Designing a helical minibinder against an ATP-cone protein

This site posed a mixed chemical problem. Aromatic and aliphatic side chains, which favor burial, lay among serines, histidines and aspartates, which need polar partners or water. The target was an ATP-cone domain-containing protein from a Candidatus Diapherotrites archaeon, and the binder had 85 residues. All structures and outcomes here came from computational prediction and assessment of the interface, not from measurement.

Target sequence: MTHTLHIVKRKGHKEPFDEKKAYGSVYWACASAHVHKGECERIAAKAVKALNDFIQDKKEVDSGDLFDFLGRELEKHHKDAAYMFRSHRDLS

Starting binder: SDYVQDELAARVKKIKDPKDRKYLTKALKKMKLLIKYARQGLDPERVGHLRELAAILRRKAAKMKDPKVKQILLDMAEALEKEIQ

The binder's second helix lay against target Ala33, His34, Asp80, Tyr83, Met84, Ser87, Asp90 and Leu91, while its third reached Ser32, His34 and Leu91. Each step made substitutions in the parent, meaning the best binder up to that point.

Step 1. The binder bearing Lys29→Glu + Tyr37→Trp was predicted to perform about like the parent, which was retained. Both sites lay in helix 2. Glu29 largely gave up lysine's packing on target Tyr83. Trp37 lost tyrosine's hydrogen bond to target Asp80 and its contact with His34, but packed against Ala33, Asp80 and Met84. Another aromatic ring thus seemed acceptable here.

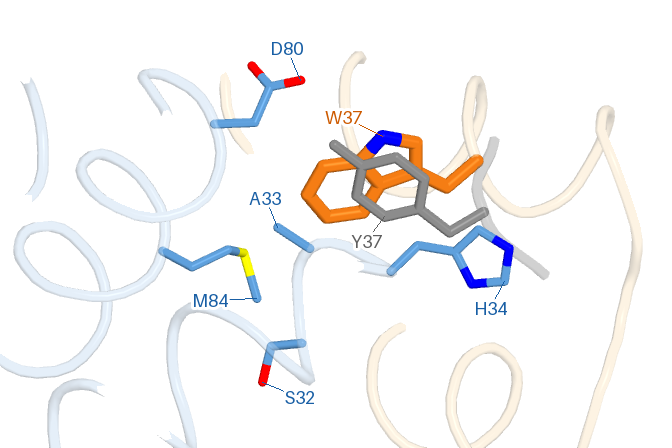
Binder Tyr37→Trp near target Ala33, His34, Asp80 and Met84, with the old side chain gray, the new one orange and target residues blue. Dashes in these pictures mark polar contacts in a single prediction; the text follows the consensus of the predictions, so the two can differ.

Step 2. Lys30→Arg + Tyr37→Arg was expected to leave the binder far less able to bind, and was discarded. Lys30, also in helix 2, had rested on target Met84, Ser87 and Leu91, and Tyr37 had also touched Met84. The variant could not be placed reliably. Charged guanidinium groups may have suited this largely nonpolar patch poorly.

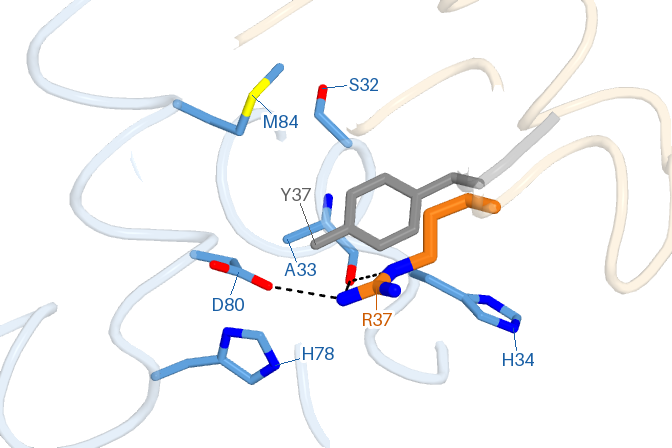
Binder Tyr37→Arg near target Ala33, His34, Asp80 and Met84.

Step 3. With Lys29→Ala + Glu45→Asp in place, the modelled binder underperformed the parent and was dropped. Lys29 had packed on target Tyr83, while Glu45, in helix 3, only grazed Trp28 and Ala31. Both substitutions shortened a side chain, but the resulting pose was too uncertain to show which mattered.

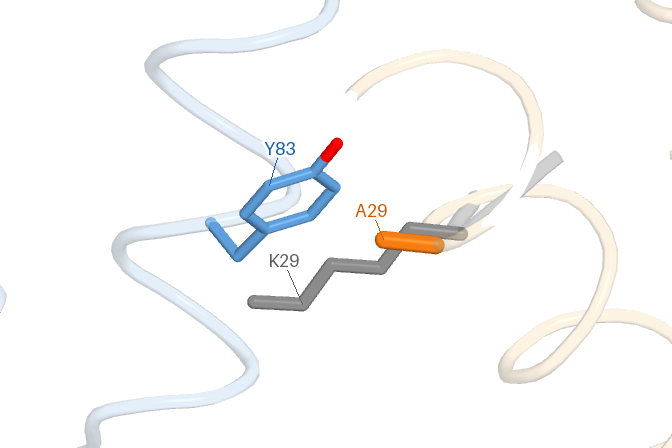
Binder Lys29→Ala beside target Tyr83.

Step 4. Against the parent, Tyr37→Met + Arg46→Gly was predicted to give a poorer binder, so the parent stayed. Tyr37 and helix 3's Arg46 had both contacted target His34, the arginine through a hydrogen bond. No dependable complex emerged. Losing the ring, or placing flexible glycine in a helix, might have been responsible.

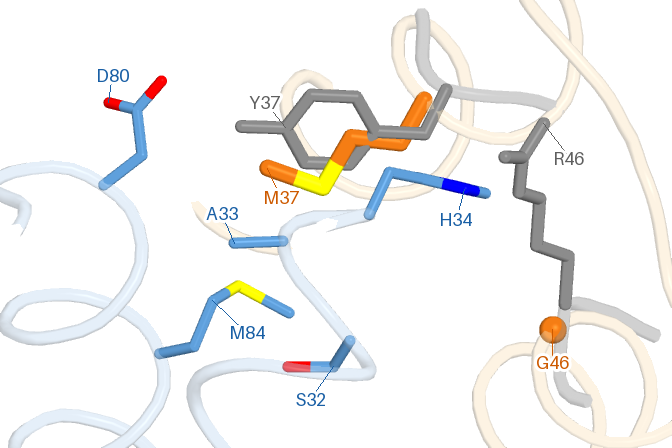
Binder Tyr37→Met + Arg46→Gly near target Ser32, Ala33, His34, Asp80 and Met84.

Step 5. The binder bearing Lys29→Ile + Leu33→Arg fell short of the parent in the prediction and was set aside. Both original residues had leaned on target Tyr83, and Leu33, in helix 2, also on Met84. The new arrangement was unresolved, though a charge in place of leucine plausibly disturbed this hydrophobic contact.

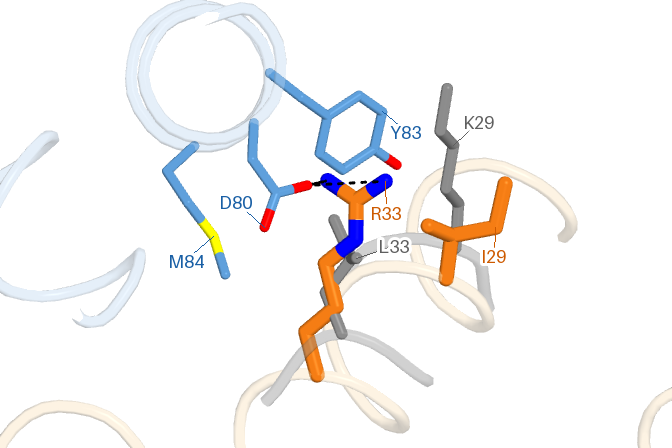
Binder Lys29→Ile + Leu33→Arg near target Asp80, Tyr83 and Met84.

Step 6. Glu45→Met was expected to leave the binder better able to bind, and this variant became the parent. Where glutamate had only skimmed the surface, methionine packed on target Ala31, probably because an uncharged chain could settle against a methyl group without shedding tightly held water. Elsewhere, binder Arg46 gained a hydrogen bond to the Ala31 backbone, Ala27 reached target Leu91, and Tyr37 packed on Asp80.

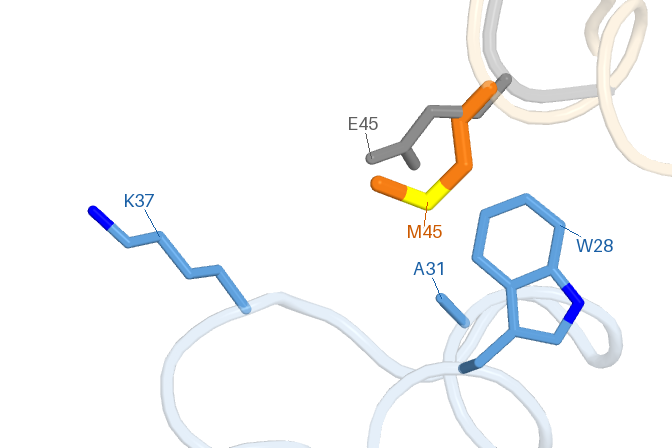
Binder Glu45→Met near target Trp28, Ala31 and Lys37.

Step 7. With Ala27→Asn + His49→Phe in place, the modelled binder did far worse than the parent and was rejected. Ala27, in helix 2, had touched target Leu91. His49, in helix 3, had packed on Trp28 and Ser32 and hydrogen-bonded to Trp28. Asparagine put a polar group beside a leucine, and phenylalanine offered no side-chain hydrogen bond. Without a trustworthy pose, neither could be singled out.

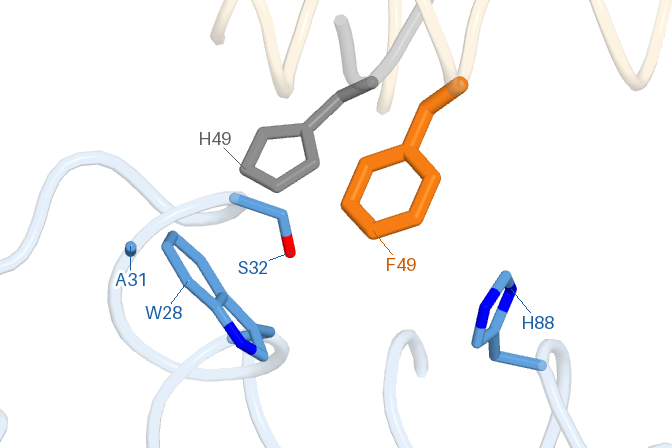
Binder His49→Phe near target Trp28, Ala31, Ser32 and His88.

Step 8. Against the parent, Leu33→Val + Arg46→Leu was predicted to give a much poorer binder, and it went no further. Valine shortened the side chain that had met target Tyr83 and Met84, and is a weaker helix former. Leucine could not reproduce Arg46's hydrogen bonds to target Ala31 and His34. The new contacts could not be established.

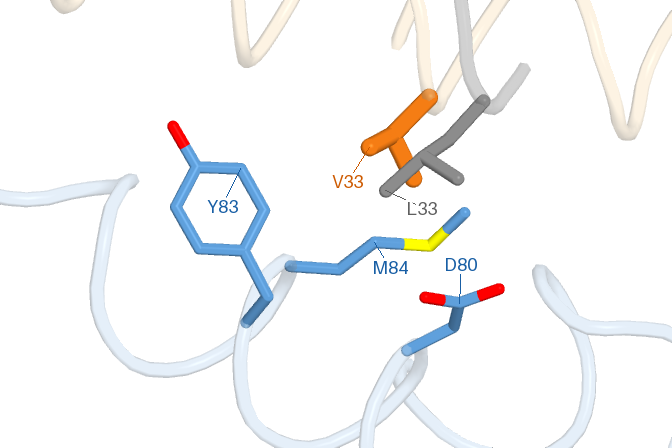
Binder Leu33→Val near target Asp80, Tyr83 and Met84.

Step 9. The binder bearing Leu33→Phe was computed to fall far below the parent, which was kept. Leucine's fit against target Tyr83 and Met84 gave way to an uncertain pose. Since this lone substitution preserved hydrophobicity, the position apparently demanded a particular size and shape as well.

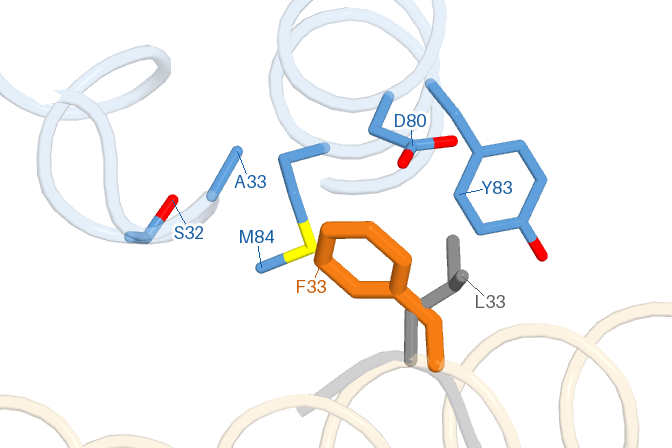
Binder Leu33→Phe near target Asp80, Tyr83 and Met84.

Step 10. Leu53→Tyr was expected to leave the binder much less able to bind, and was abandoned. Leu53, in helix 3, had scarcely reached target Leu91, so lost contacts did not explain the result. The variant had no well-defined placement, and the larger, polar-tipped ring may have disrupted the binder's own packing.

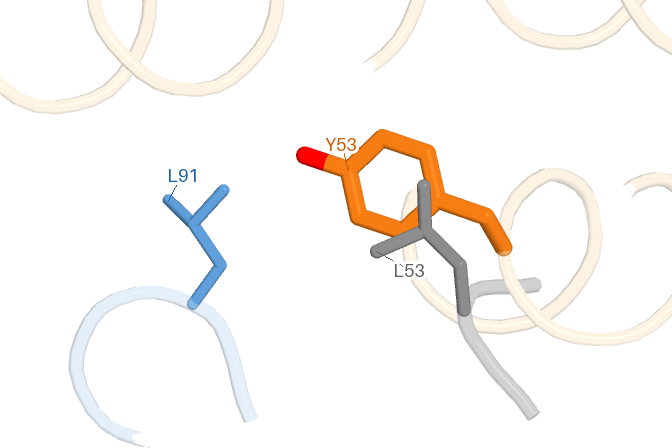
Binder Leu53→Tyr beside target Leu91.

Step 11. With Lys30→Leu + His49→Trp in place, the modelled binder far outperformed the parent and replaced it. Leu30 covered target Met84 and Leu91, as lysine had, and added Ser87 while removing a charge. Trp49 kept histidine's packing on target Trp28 and Ser32, extended to Ala29, Met84 and His88, and hydrogen-bonded to Ser32 instead of Trp28. Binder Arg46 also gained a hydrogen bond to the Ser32 backbone.

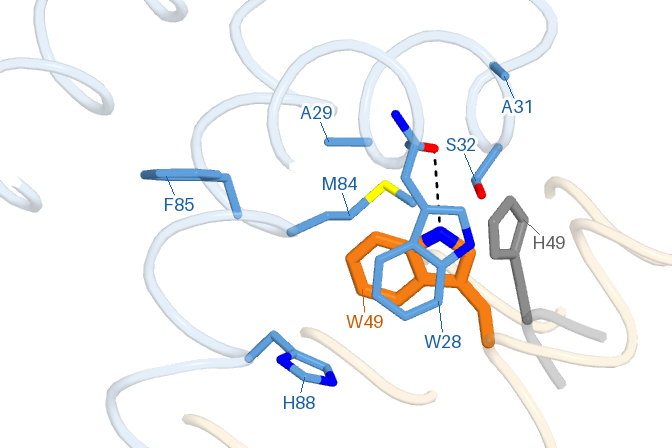
Binder His49→Trp near target Trp28, Ala29, Ser32, Met84 and His88.

Step 12. Against the parent, Trp49→His was predicted to leave binding essentially unchanged, so Trp49 stayed. Histidine lost the packing on target Ala29, Met84 and His88 but hydrogen-bonded to Trp28 and Ser32. This reversal isolated Lys30→Leu, suggesting that leucine on the hydrophobic patch had supplied most of the preceding gain.

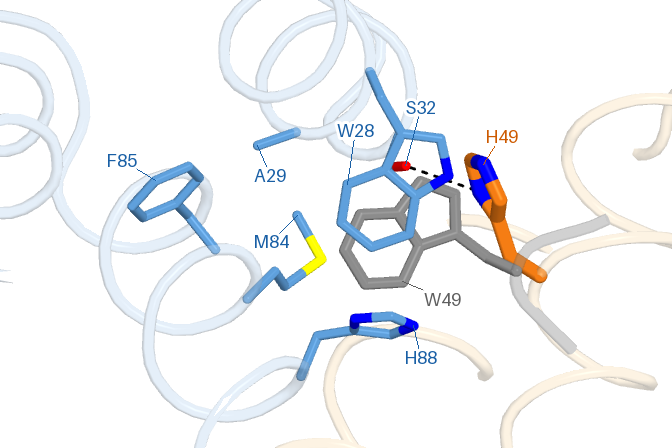
Binder Trp49→His near target Trp28, Ala29, Ser32, Met84 and His88.

Step 13. The binder bearing Lys29→Arg + Tyr37→Glu was predicted to trail the parent badly and was discarded. Arg29 still packed on target Tyr83. Glu37, however, lost tyrosine's contacts with Ala33, Asp80 and Met84 and only brushed Ser32 and His34. Binder Lys36 also lost its salt bridge to Asp80. An acid in place of a ring, close to that target aspartate, was the likelier cause.

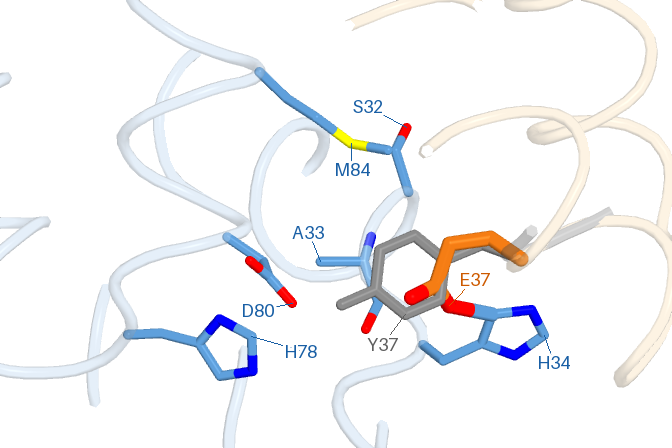
Binder Tyr37→Glu near target Ser32, Ala33, His34, Asp80 and Met84.

Step 14. Arg46→Met + Trp49→His was expected to leave the binder about as able to bind as the parent, and was not adopted. Met46 packed on target Ser32 but lacked arginine's hydrogen bonds to Ala31, Ser32 and His34. His49 kept just a hydrogen bond to Ser32. Read with step 12, this implied that arginine's polar network was dispensable in this parent.

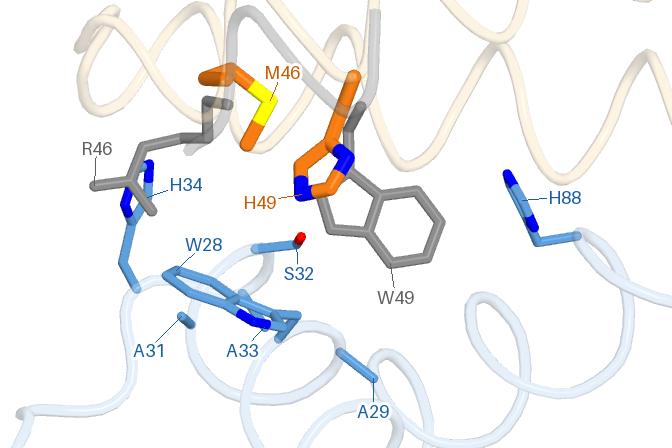
Binder Arg46→Met + Trp49→His near target Trp28, Ala31, Ser32, His34 and His88.

Step 15. With Tyr37→Phe + Glu52→Asp in place, the modelled binder outperformed the parent and succeeded it. Phe37 lost the hydrogen bond to target Asp80 but kept the packing on Ala33, His34, Asp80 and Met84, along with a backbone hydrogen bond to His34. Asp52, in helix 3, drew back from target His88, and binder Leu34 packed on Met84. The hydroxyl appeared unnecessary, although the gain could not be assigned to either substitution.

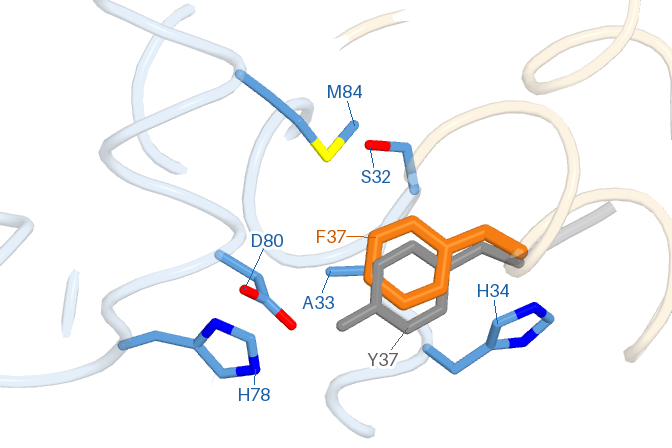
Binder Tyr37→Phe near target Ala33, His34, Asp80 and Met84.

Step 16. Against the parent, Leu30→His + Arg46→Met was predicted to give a far poorer binder, and was rejected. His30 kept leucine's contacts with target Met84, Ser87 and Leu91, added His88 and hydrogen-bonded to Ser87. Met46 again retained only Ser32, and binder Trp49 lost its packing on Ser32 and Met84. Because Met46 had been tolerated in step 14, burial of the polar imidazole was the more probable fault, despite its extra contacts.

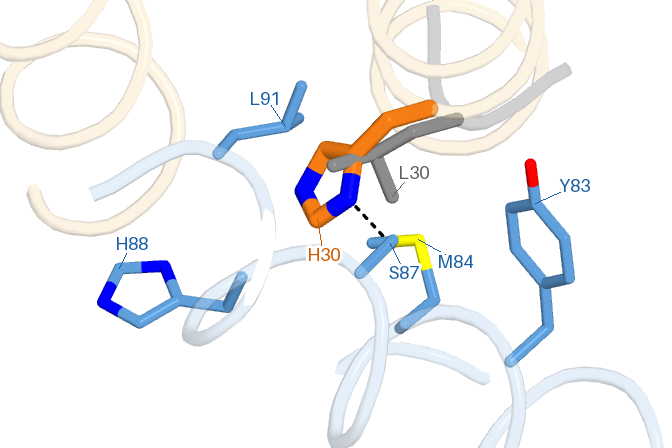
Binder Leu30→His near target Tyr83, Met84, Ser87, His88 and Leu91.

The best design was the one from step 15, carrying Lys30→Leu + Tyr37→Phe + Glu45→Met + His49→Trp + Glu52→Asp. It had a confidently modelled interface and was predicted to bind far better than the starting binder.

Final binder: SDYVQDELAARVKKIKDPKDRKYLTKALKLMKLLIKFARQGLDPMRVGWLRDLAAILRRKAAKMKDPKVKQILLDMAEALEKEIQ

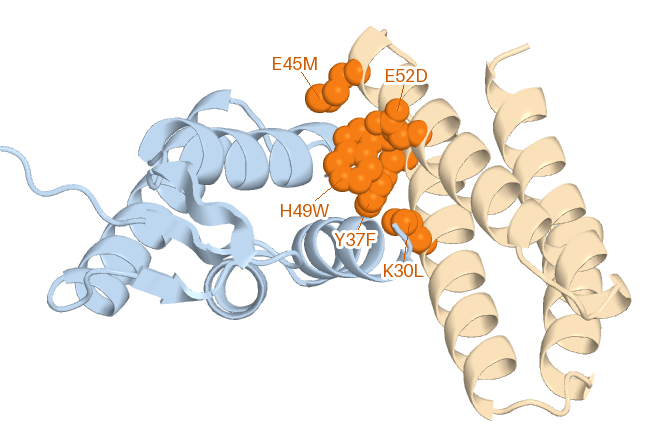
The whole final complex, with the target pale blue, the binder pale orange and side chains that differ from the start as orange spheres.

For this target, the predictions favored a nonpolar core over target Tyr83, Met84 and Leu91. On the binder, that meant leucine at 30, leucine at 33 and an aromatic ring at 37, with methionine at 45 against target Ala31. Position 49 accepted tryptophan or histidine, and position 46 arginine or methionine. Binder Tyr23 bonded to the target Leu91 backbone, and Lys26 and Lys36 formed salt bridges with target Asp90 and Asp80, but these residues were never varied.

The predictions most clearly disfavored enlarging binder Leu33 or Leu53 to an aromatic residue. Charged or polar side chains at 30, and charged ones at 33 or 37, also fared poorly, although that evidence came mostly from paired substitutions. Overall, well-fitted hydrophobic packing was favored over additional hydrogen bonds.